Substitutions in a minibinder designed against a Planctomycetia radical SAM domain protein

The target is a radical SAM domain protein from Planctomycetia.

Target sequence: MSSIPSVVSPAMSTNSPAWARVARIVPRTRAEGPGLRFALWFQGCPFRCPGCCNPEMLTFRGGQLLSFEYVSDQLHQAAAPGDLEGITLLGGEPFAHAGPAADLAKLARDLGLTVMVFTGFTLEDLRDSFPSHPDRARLLAYVDLLVDGPYNRTCPEPPPPLGRRWIGSTNQRVHAFRGHPDVAADPRWREPNTLELRLDSHALTINGFPAPSAVGLWKRPTRSVKHE

Starting binder sequence: MVELDKKERKKLKKLVKKVLENPSSEEFIDELIDFVFELADRYIKEYFGIKDEEIDEDTETLIRIIVDDLILNLYYKNGQLFVDIRIKKD

Predicted starting complex, target first:
Amino acid sequence: MSSIPSVVSPAMSTNSPAWARVARIVPRTRAEGPGLRFALWFQGCPFRCPGCCNPEMLTFRGGQLLSFEYVSDQLHQAAAPGDLEGITLLGGEPFAHAGPAADLAKLARDLGLTVMVFTGFTLEDLRDSFPSHPDRARLLAYVDLLVDGPYNRTCPEPPPPLGRRWIGSTNQRVHAFRGHPDVAADPRWREPNTLELRLDSHALTINGFPAPSAVGLWKRPTRSVKHE
Amino acid sequence: MVELDKKERKKLKKLVKKVLENPSSEEFIDELIDFVFELADRYIKEYFGIKDEEIDEDTETLIRIIVDDLILNLYYKNGQLFVDIRIKKD
């Protein structure tokens, strides 16, 4: 019997030092990359992409200031059943939080988990910045899958299988490192997107990459003549 | 993230209770799904910037609705909506 995770609490009260501002954690989701993933959205982004899907995550003053101990505990709990494939770092901009992101990525690697990161930077710009941002180099060294490039609403990604699952706009590229299968090698990139809706007593949270048809799904009859 | 107001929280609580008490009731399940979709419709259009006229009804999407201990997996196949309901165990 797992303890019932009660309502996800803010950072546990300890003397642990502050680590990073976090907008959201979804400990076990199938909507943020291949397989079952621990998804964490950082709070704060230097980009202002028109049509950004996470406008509330752009400010560096929002979110919750969490300790690494708290987030580590959350990842260990999410990984305990043994079916977690990896972590996905999103948010605002993970490479604006590269030190903390690298800490978590290292823990994921130590647990045998893959690391996926979405970034508004291009890989070329990230590498050019390594001399002045060595934490970015450290983070990238742990990454298995990088989705680079800013979201561009003028070139939306078509839904799978025409386009790539989990991708917002056609300008974004997927880089596979460390021998990880790329888009061509993993058929899950061509499967339908997943949208997850979580309601608790206080909030509706939504994560995933809906095809445009996801908006229309709730306008179809929700009742079926047959349940099969 | 979208916060529920007091009226919405009360309605959600009531609908979840009805489903938990009668998990075989298609009517109560449909009422819960309709409520969740009504909330999501208002906020997903704003969140993703998608308008009704942009809808491609042939595209398959898996939607998971998680409300406390209830998990609803919705899948559209051959023009029919299939609903798999599960109650999460402690």

All structures and outcomes described here come from computational prediction, and none is a laboratory measurement.

The first variant, F37V+A40W, is a far poorer predicted binder than the starting design. Binder F37 and A40, both on the second helix, originally pack against target W218, whereas the variant cannot be placed on the target with confidence. Valine may leave a gap, or tryptophan may crowd a site suited to alanine.

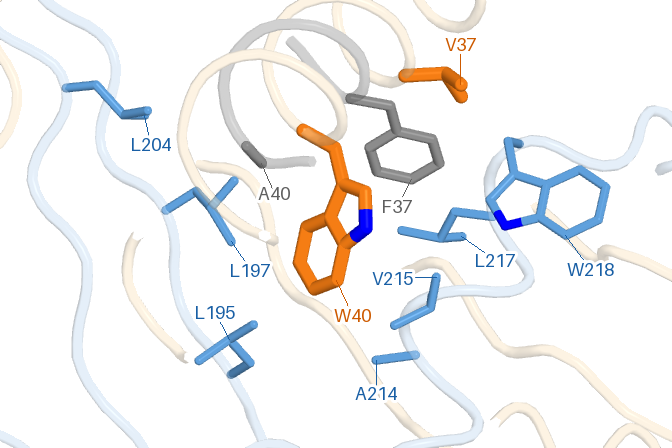
F37V and A40W near target V215, L217 and W218, with old side chains in gray, new ones in orange and target residues in blue. Only one of the repeated predictions is pictured each time, with dashes for its possible hydrogen bonds; the discussion ignores those that don't recur across predictions.

With F37H+L81S, predicted affinity decreases relative to the starting design, still the incumbent. Binder H37 keeps the contact with target W218 and reaches K219, while S81, on the third strand, trades packing against target T222 for a backbone hydrogen bond. The binder shifts, and its V36 and F48 leave target L199 and C53. Both substitutions reduce hydrophobicity, which may cost more than the new hydrogen bonding returns.

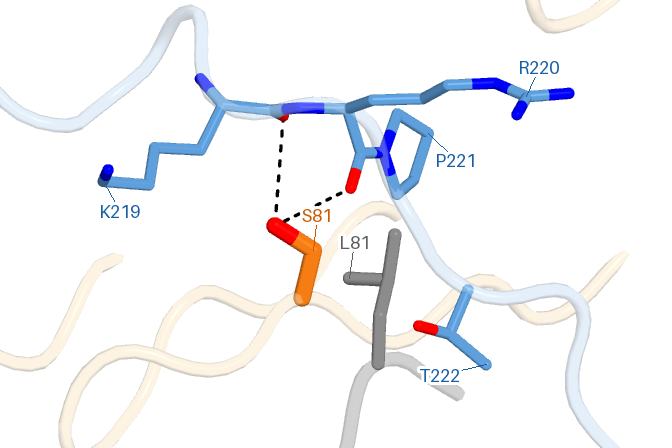
L81S beside target R220, P221 and T222.

F48Y+I65E is much less likely to bind, by the model. In the incumbent, binder F48 ends the second helix against target C53, and I65 on the first strand grazes target L197. The variant has no reliable bound arrangement. A charge beside a leucine is a plausible cause, but the added tyrosine hydroxyl cannot be excluded.

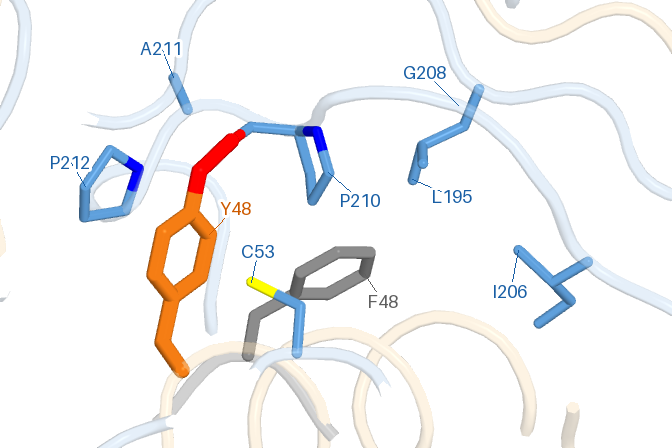
F48Y near target C53, I206 and P212.

The predicted effect of I66V+D90E is negative. Binder V66, on the first strand, retains the backbone hydrogen bonds to target L197 and L199 and the packing on R198, and terminal position 90 has no lasting contact with either side chain. Binder I63 loses target L217, but the contacts offer no clear explanation.

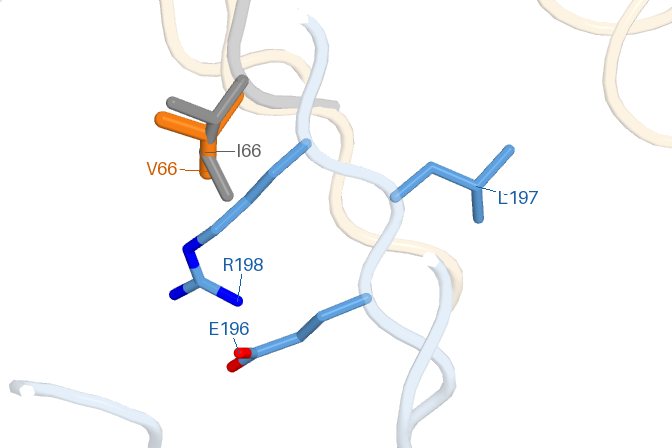
I66V beside target E196, L197 and R198.

T59S+I63Y is expected to hurt. In the loop before the first strand, binder S59 gives up the threonine's contact with target S213. Y63 touches target L195 as well as L217, but binder A40 loses W218. The lost loop contact or a poorly accommodated ring could be responsible.

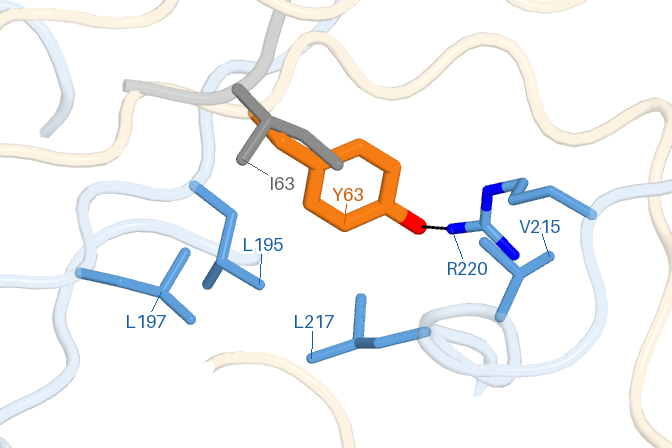
I63Y near target L195, L197 and L217.

I63M+V67I leaves predicted affinity essentially unchanged, and the incumbent stands. Binder M63 adds target L195 to its L217 contact, and I67 rests on target L199 as valine did. Although the binder shifts, these strand positions appear to tolerate similar nonpolar side chains. As with tyrosine, reaching L195 brings no evident gain.

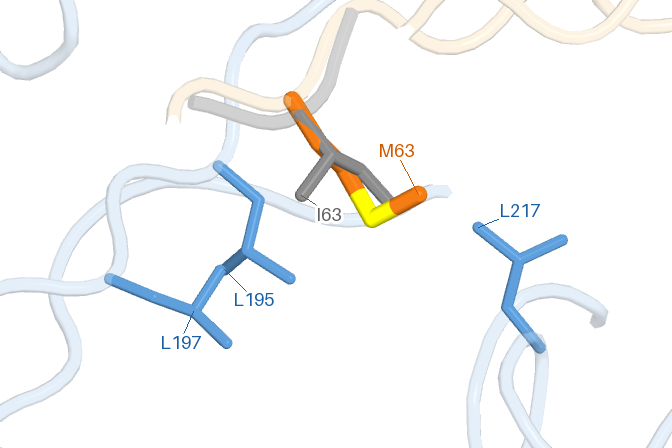
I63M near target L195, L197 and L217.

For R9D+F82K the predicted effect is neutral, and neither substitution is kept. On the first helix, binder R9 lies against target S201, whereas D9 packs on and hydrogen bonds to H202. Position 82 exchanges a glancing contact with target H227 for equally light ones with K226 and E228. Both sites may be peripheral enough to accept a change of charge.

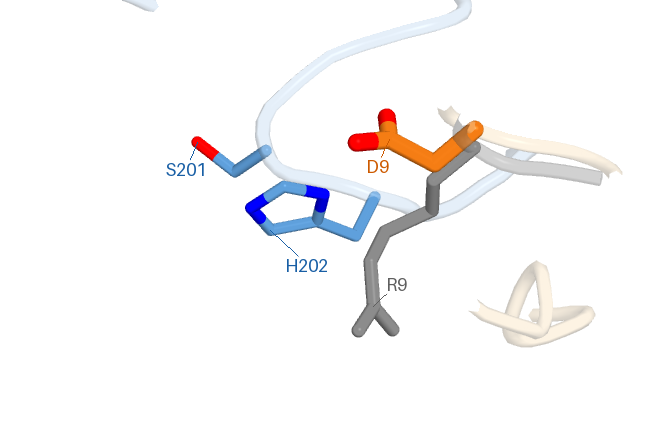
R9D beside target S201 and H202.

V36F is a poorer predicted binder than the incumbent. Binder V36, on the second helix, packs against target L197 and L199, while phenylalanine contacts L197 and L204. Binder L62 also loses its backbone hydrogen bond to target N193, and binder R64 its salt bridge to target E196. The ring is probably too large here and disturbs the neighboring strand pairing.

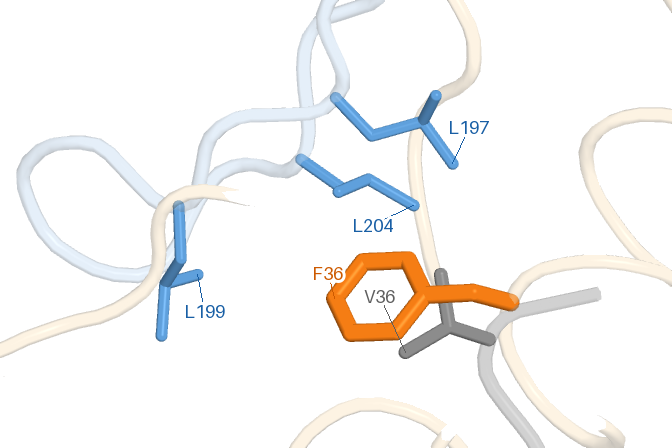
V36F among target L197, L199 and L204.

Predicted affinity increases with I66L, which becomes the incumbent. Like isoleucine, binder L66 forms backbone hydrogen bonds with target L197 and L199 and packs on R198. Elsewhere, binder F37 gains target L217 and binder L62 gains target P192. Leucine branches farther from the backbone than isoleucine or valine and may let the strand settle better, although its own contacts do not show why.

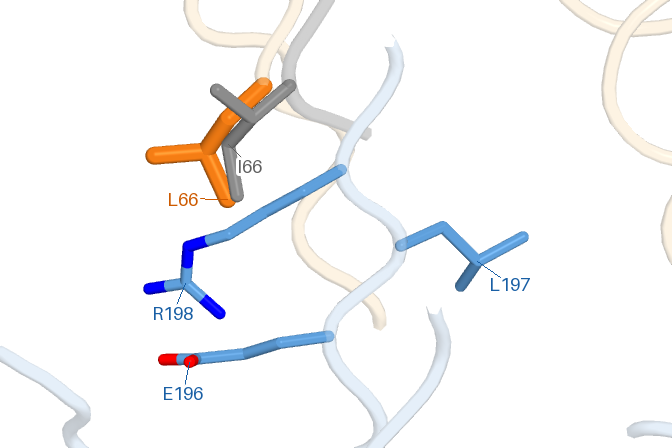
I66L beside target E196, L197 and R198.

I44F+D56E is a better predicted binder than the I66L incumbent and replaces it. On the second helix, binder I44 touches only target W218, whereas F44 packs against I206, V215 and W218. Binder position 56, in a loop, merely grazes the target before and after. Some contacts disappear, including that of binder F48 with target C53. Fuller occupation of a hydrophobic pocket by F44 is the likelier explanation, though neither substitution is tested alone.

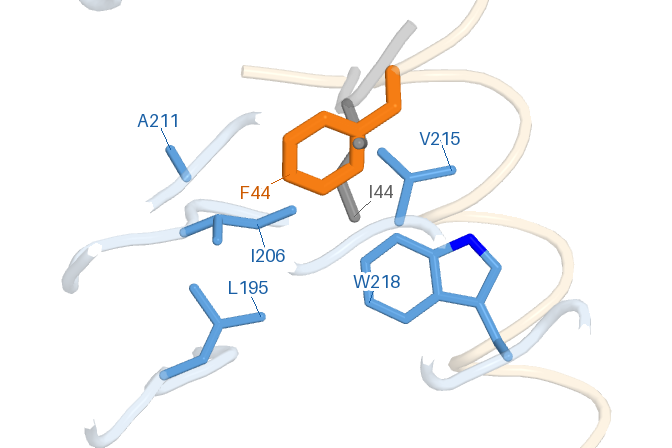
I44F among target I206, V215 and W218.

V2I+F48K is expected to help, and both substitutions are carried forward. Near the N-terminus, binder I2 keeps the backbone hydrogen bond to target L204 and adds packing against it. Binder F48, by now resting on target P212, gives way to a lysine that hydrogen bonds to target N54 and the C53 backbone and forms a salt bridge with target E56. These polar partners may outweigh the nearby positive charge of target R24, but the added packing at position 2 could also contribute.

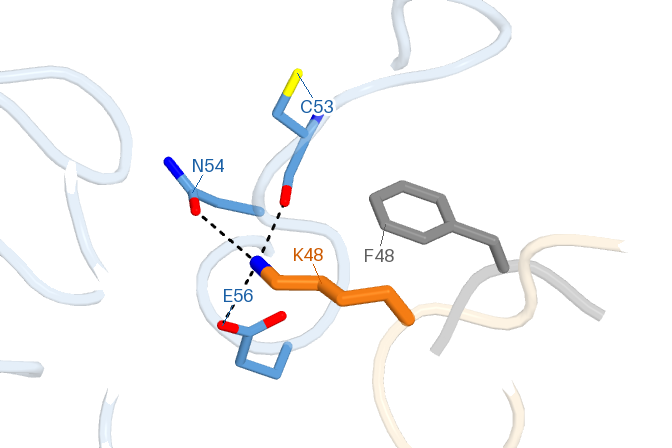
F48K near target C53, N54 and E56, with the old binder superposed on the new pose.

D34N+D41E is about as likely to bind as the incumbent, by the model, and is not adopted. On the second helix, binder N34 loses the aspartate's salt bridge to target R223, while E41 packs on target W218, which D41 only brushes. Either the changes offset each other or neither matters much.

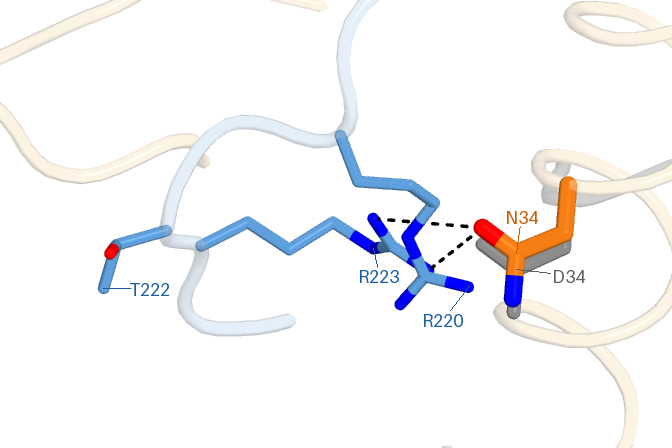
D34N near target R220, T222 and R223.

T59E+L62N makes no appreciable difference to predicted affinity, so the incumbent remains. Binder E59 turns a marginal contact with target R220 into a salt bridge. N62 loses the leucine's packing on target P192 but preserves the backbone hydrogen bonds to N193 and L195. A gain at one site could be masking a loss at the other.

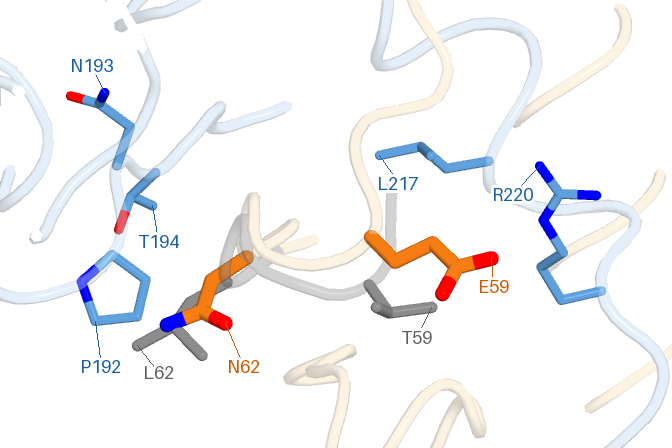
T59E and L62N near target P192, N193 and R220.

L62N alone also has a neutral predicted effect and is not retained. Again the contact with target P192 disappears while the backbone pairing survives. Binder position 62 therefore seems to act mainly through its backbone, and the salt bridge from E59 in the preceding variant apparently adds little.

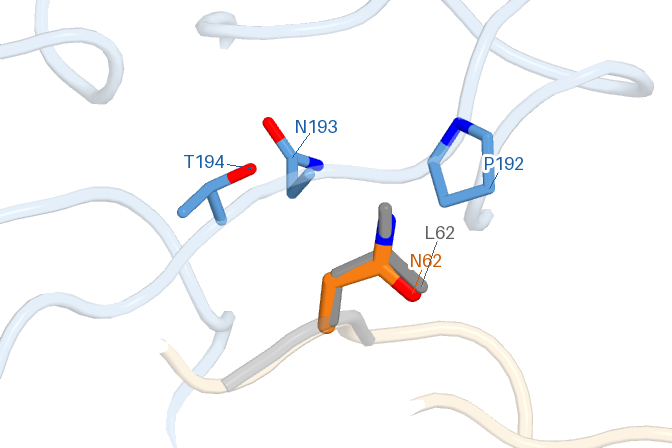
L62N beside target P192, N193 and T194.

With R9L+D41K, predicted affinity decreases. Binder L9 packs on target H202, as R9 does in the incumbent, and K41 packs on target W218. Binder A40 loses W218, however, and binder I29 and D34 lose target H227 and R223. Lysine near target K219 may introduce repulsion that aspartate and glutamate avoid, although R9L could share the responsibility.

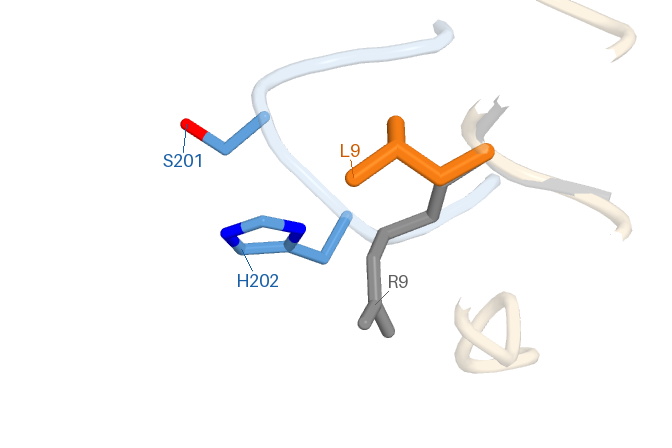
R9L beside target S201 and H202.

The best design overall is V2I+I44F+F48K+D56E+I66L. It is a far better predicted binder than the starting design, and its interface is modelled with confidence.

Final binder sequence: MIELDKKERKKLKKLVKKVLENPSSEEFIDELIDFVFELADRYFKEYKGIKDEEIEEDTETLIRILVDDLILNLYYKNGQLFVDIRIKKD

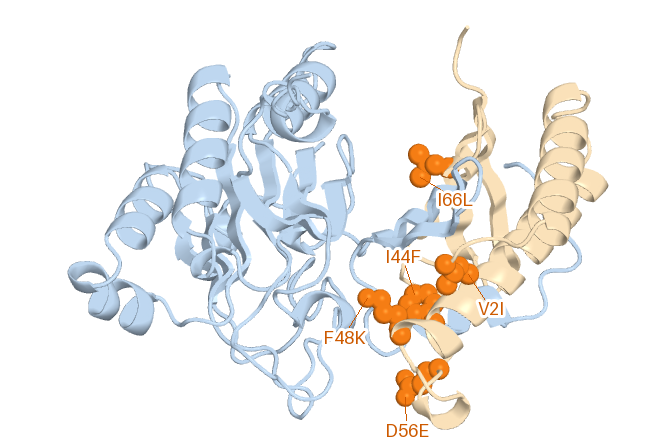
The whole final complex, with the target in pale blue, the binder in pale orange and side chains that differ from the start as orange spheres.

The predictions favor a binder that pairs its backbone with the target, through positions 62, 64 and 66 along target N193 to L199 and positions 2 and 4 along target L204 and H202. Leucine is preferred at binder position 66, whereas position 62 accepts leucine or asparagine. Binder R64 adds a salt bridge to target E196, and aliphatic side chains at positions 63 and 67 cover target L217 and L199.

On the second helix, the favored pattern is a compact valine at position 36 against target L199, with F37, A40 and F44 around target W218 and F44 extending to I206 and V215. Lysine at position 48 suits the polar site formed by target C53, N54 and E56. The evidence for F44, K48 and I2 comes from paired substitutions, and salt bridges from binder positions 34 and 59 show no clear benefit.

The clearest thing to avoid is a bulky ring at binder position 36. With less certainty, because each is tested alongside another change, the predictions also disfavor replacing F37 with valine or histidine, tryptophan at 40, lysine at 41, tyrosine at 63, glutamate at 65 and valine at 66.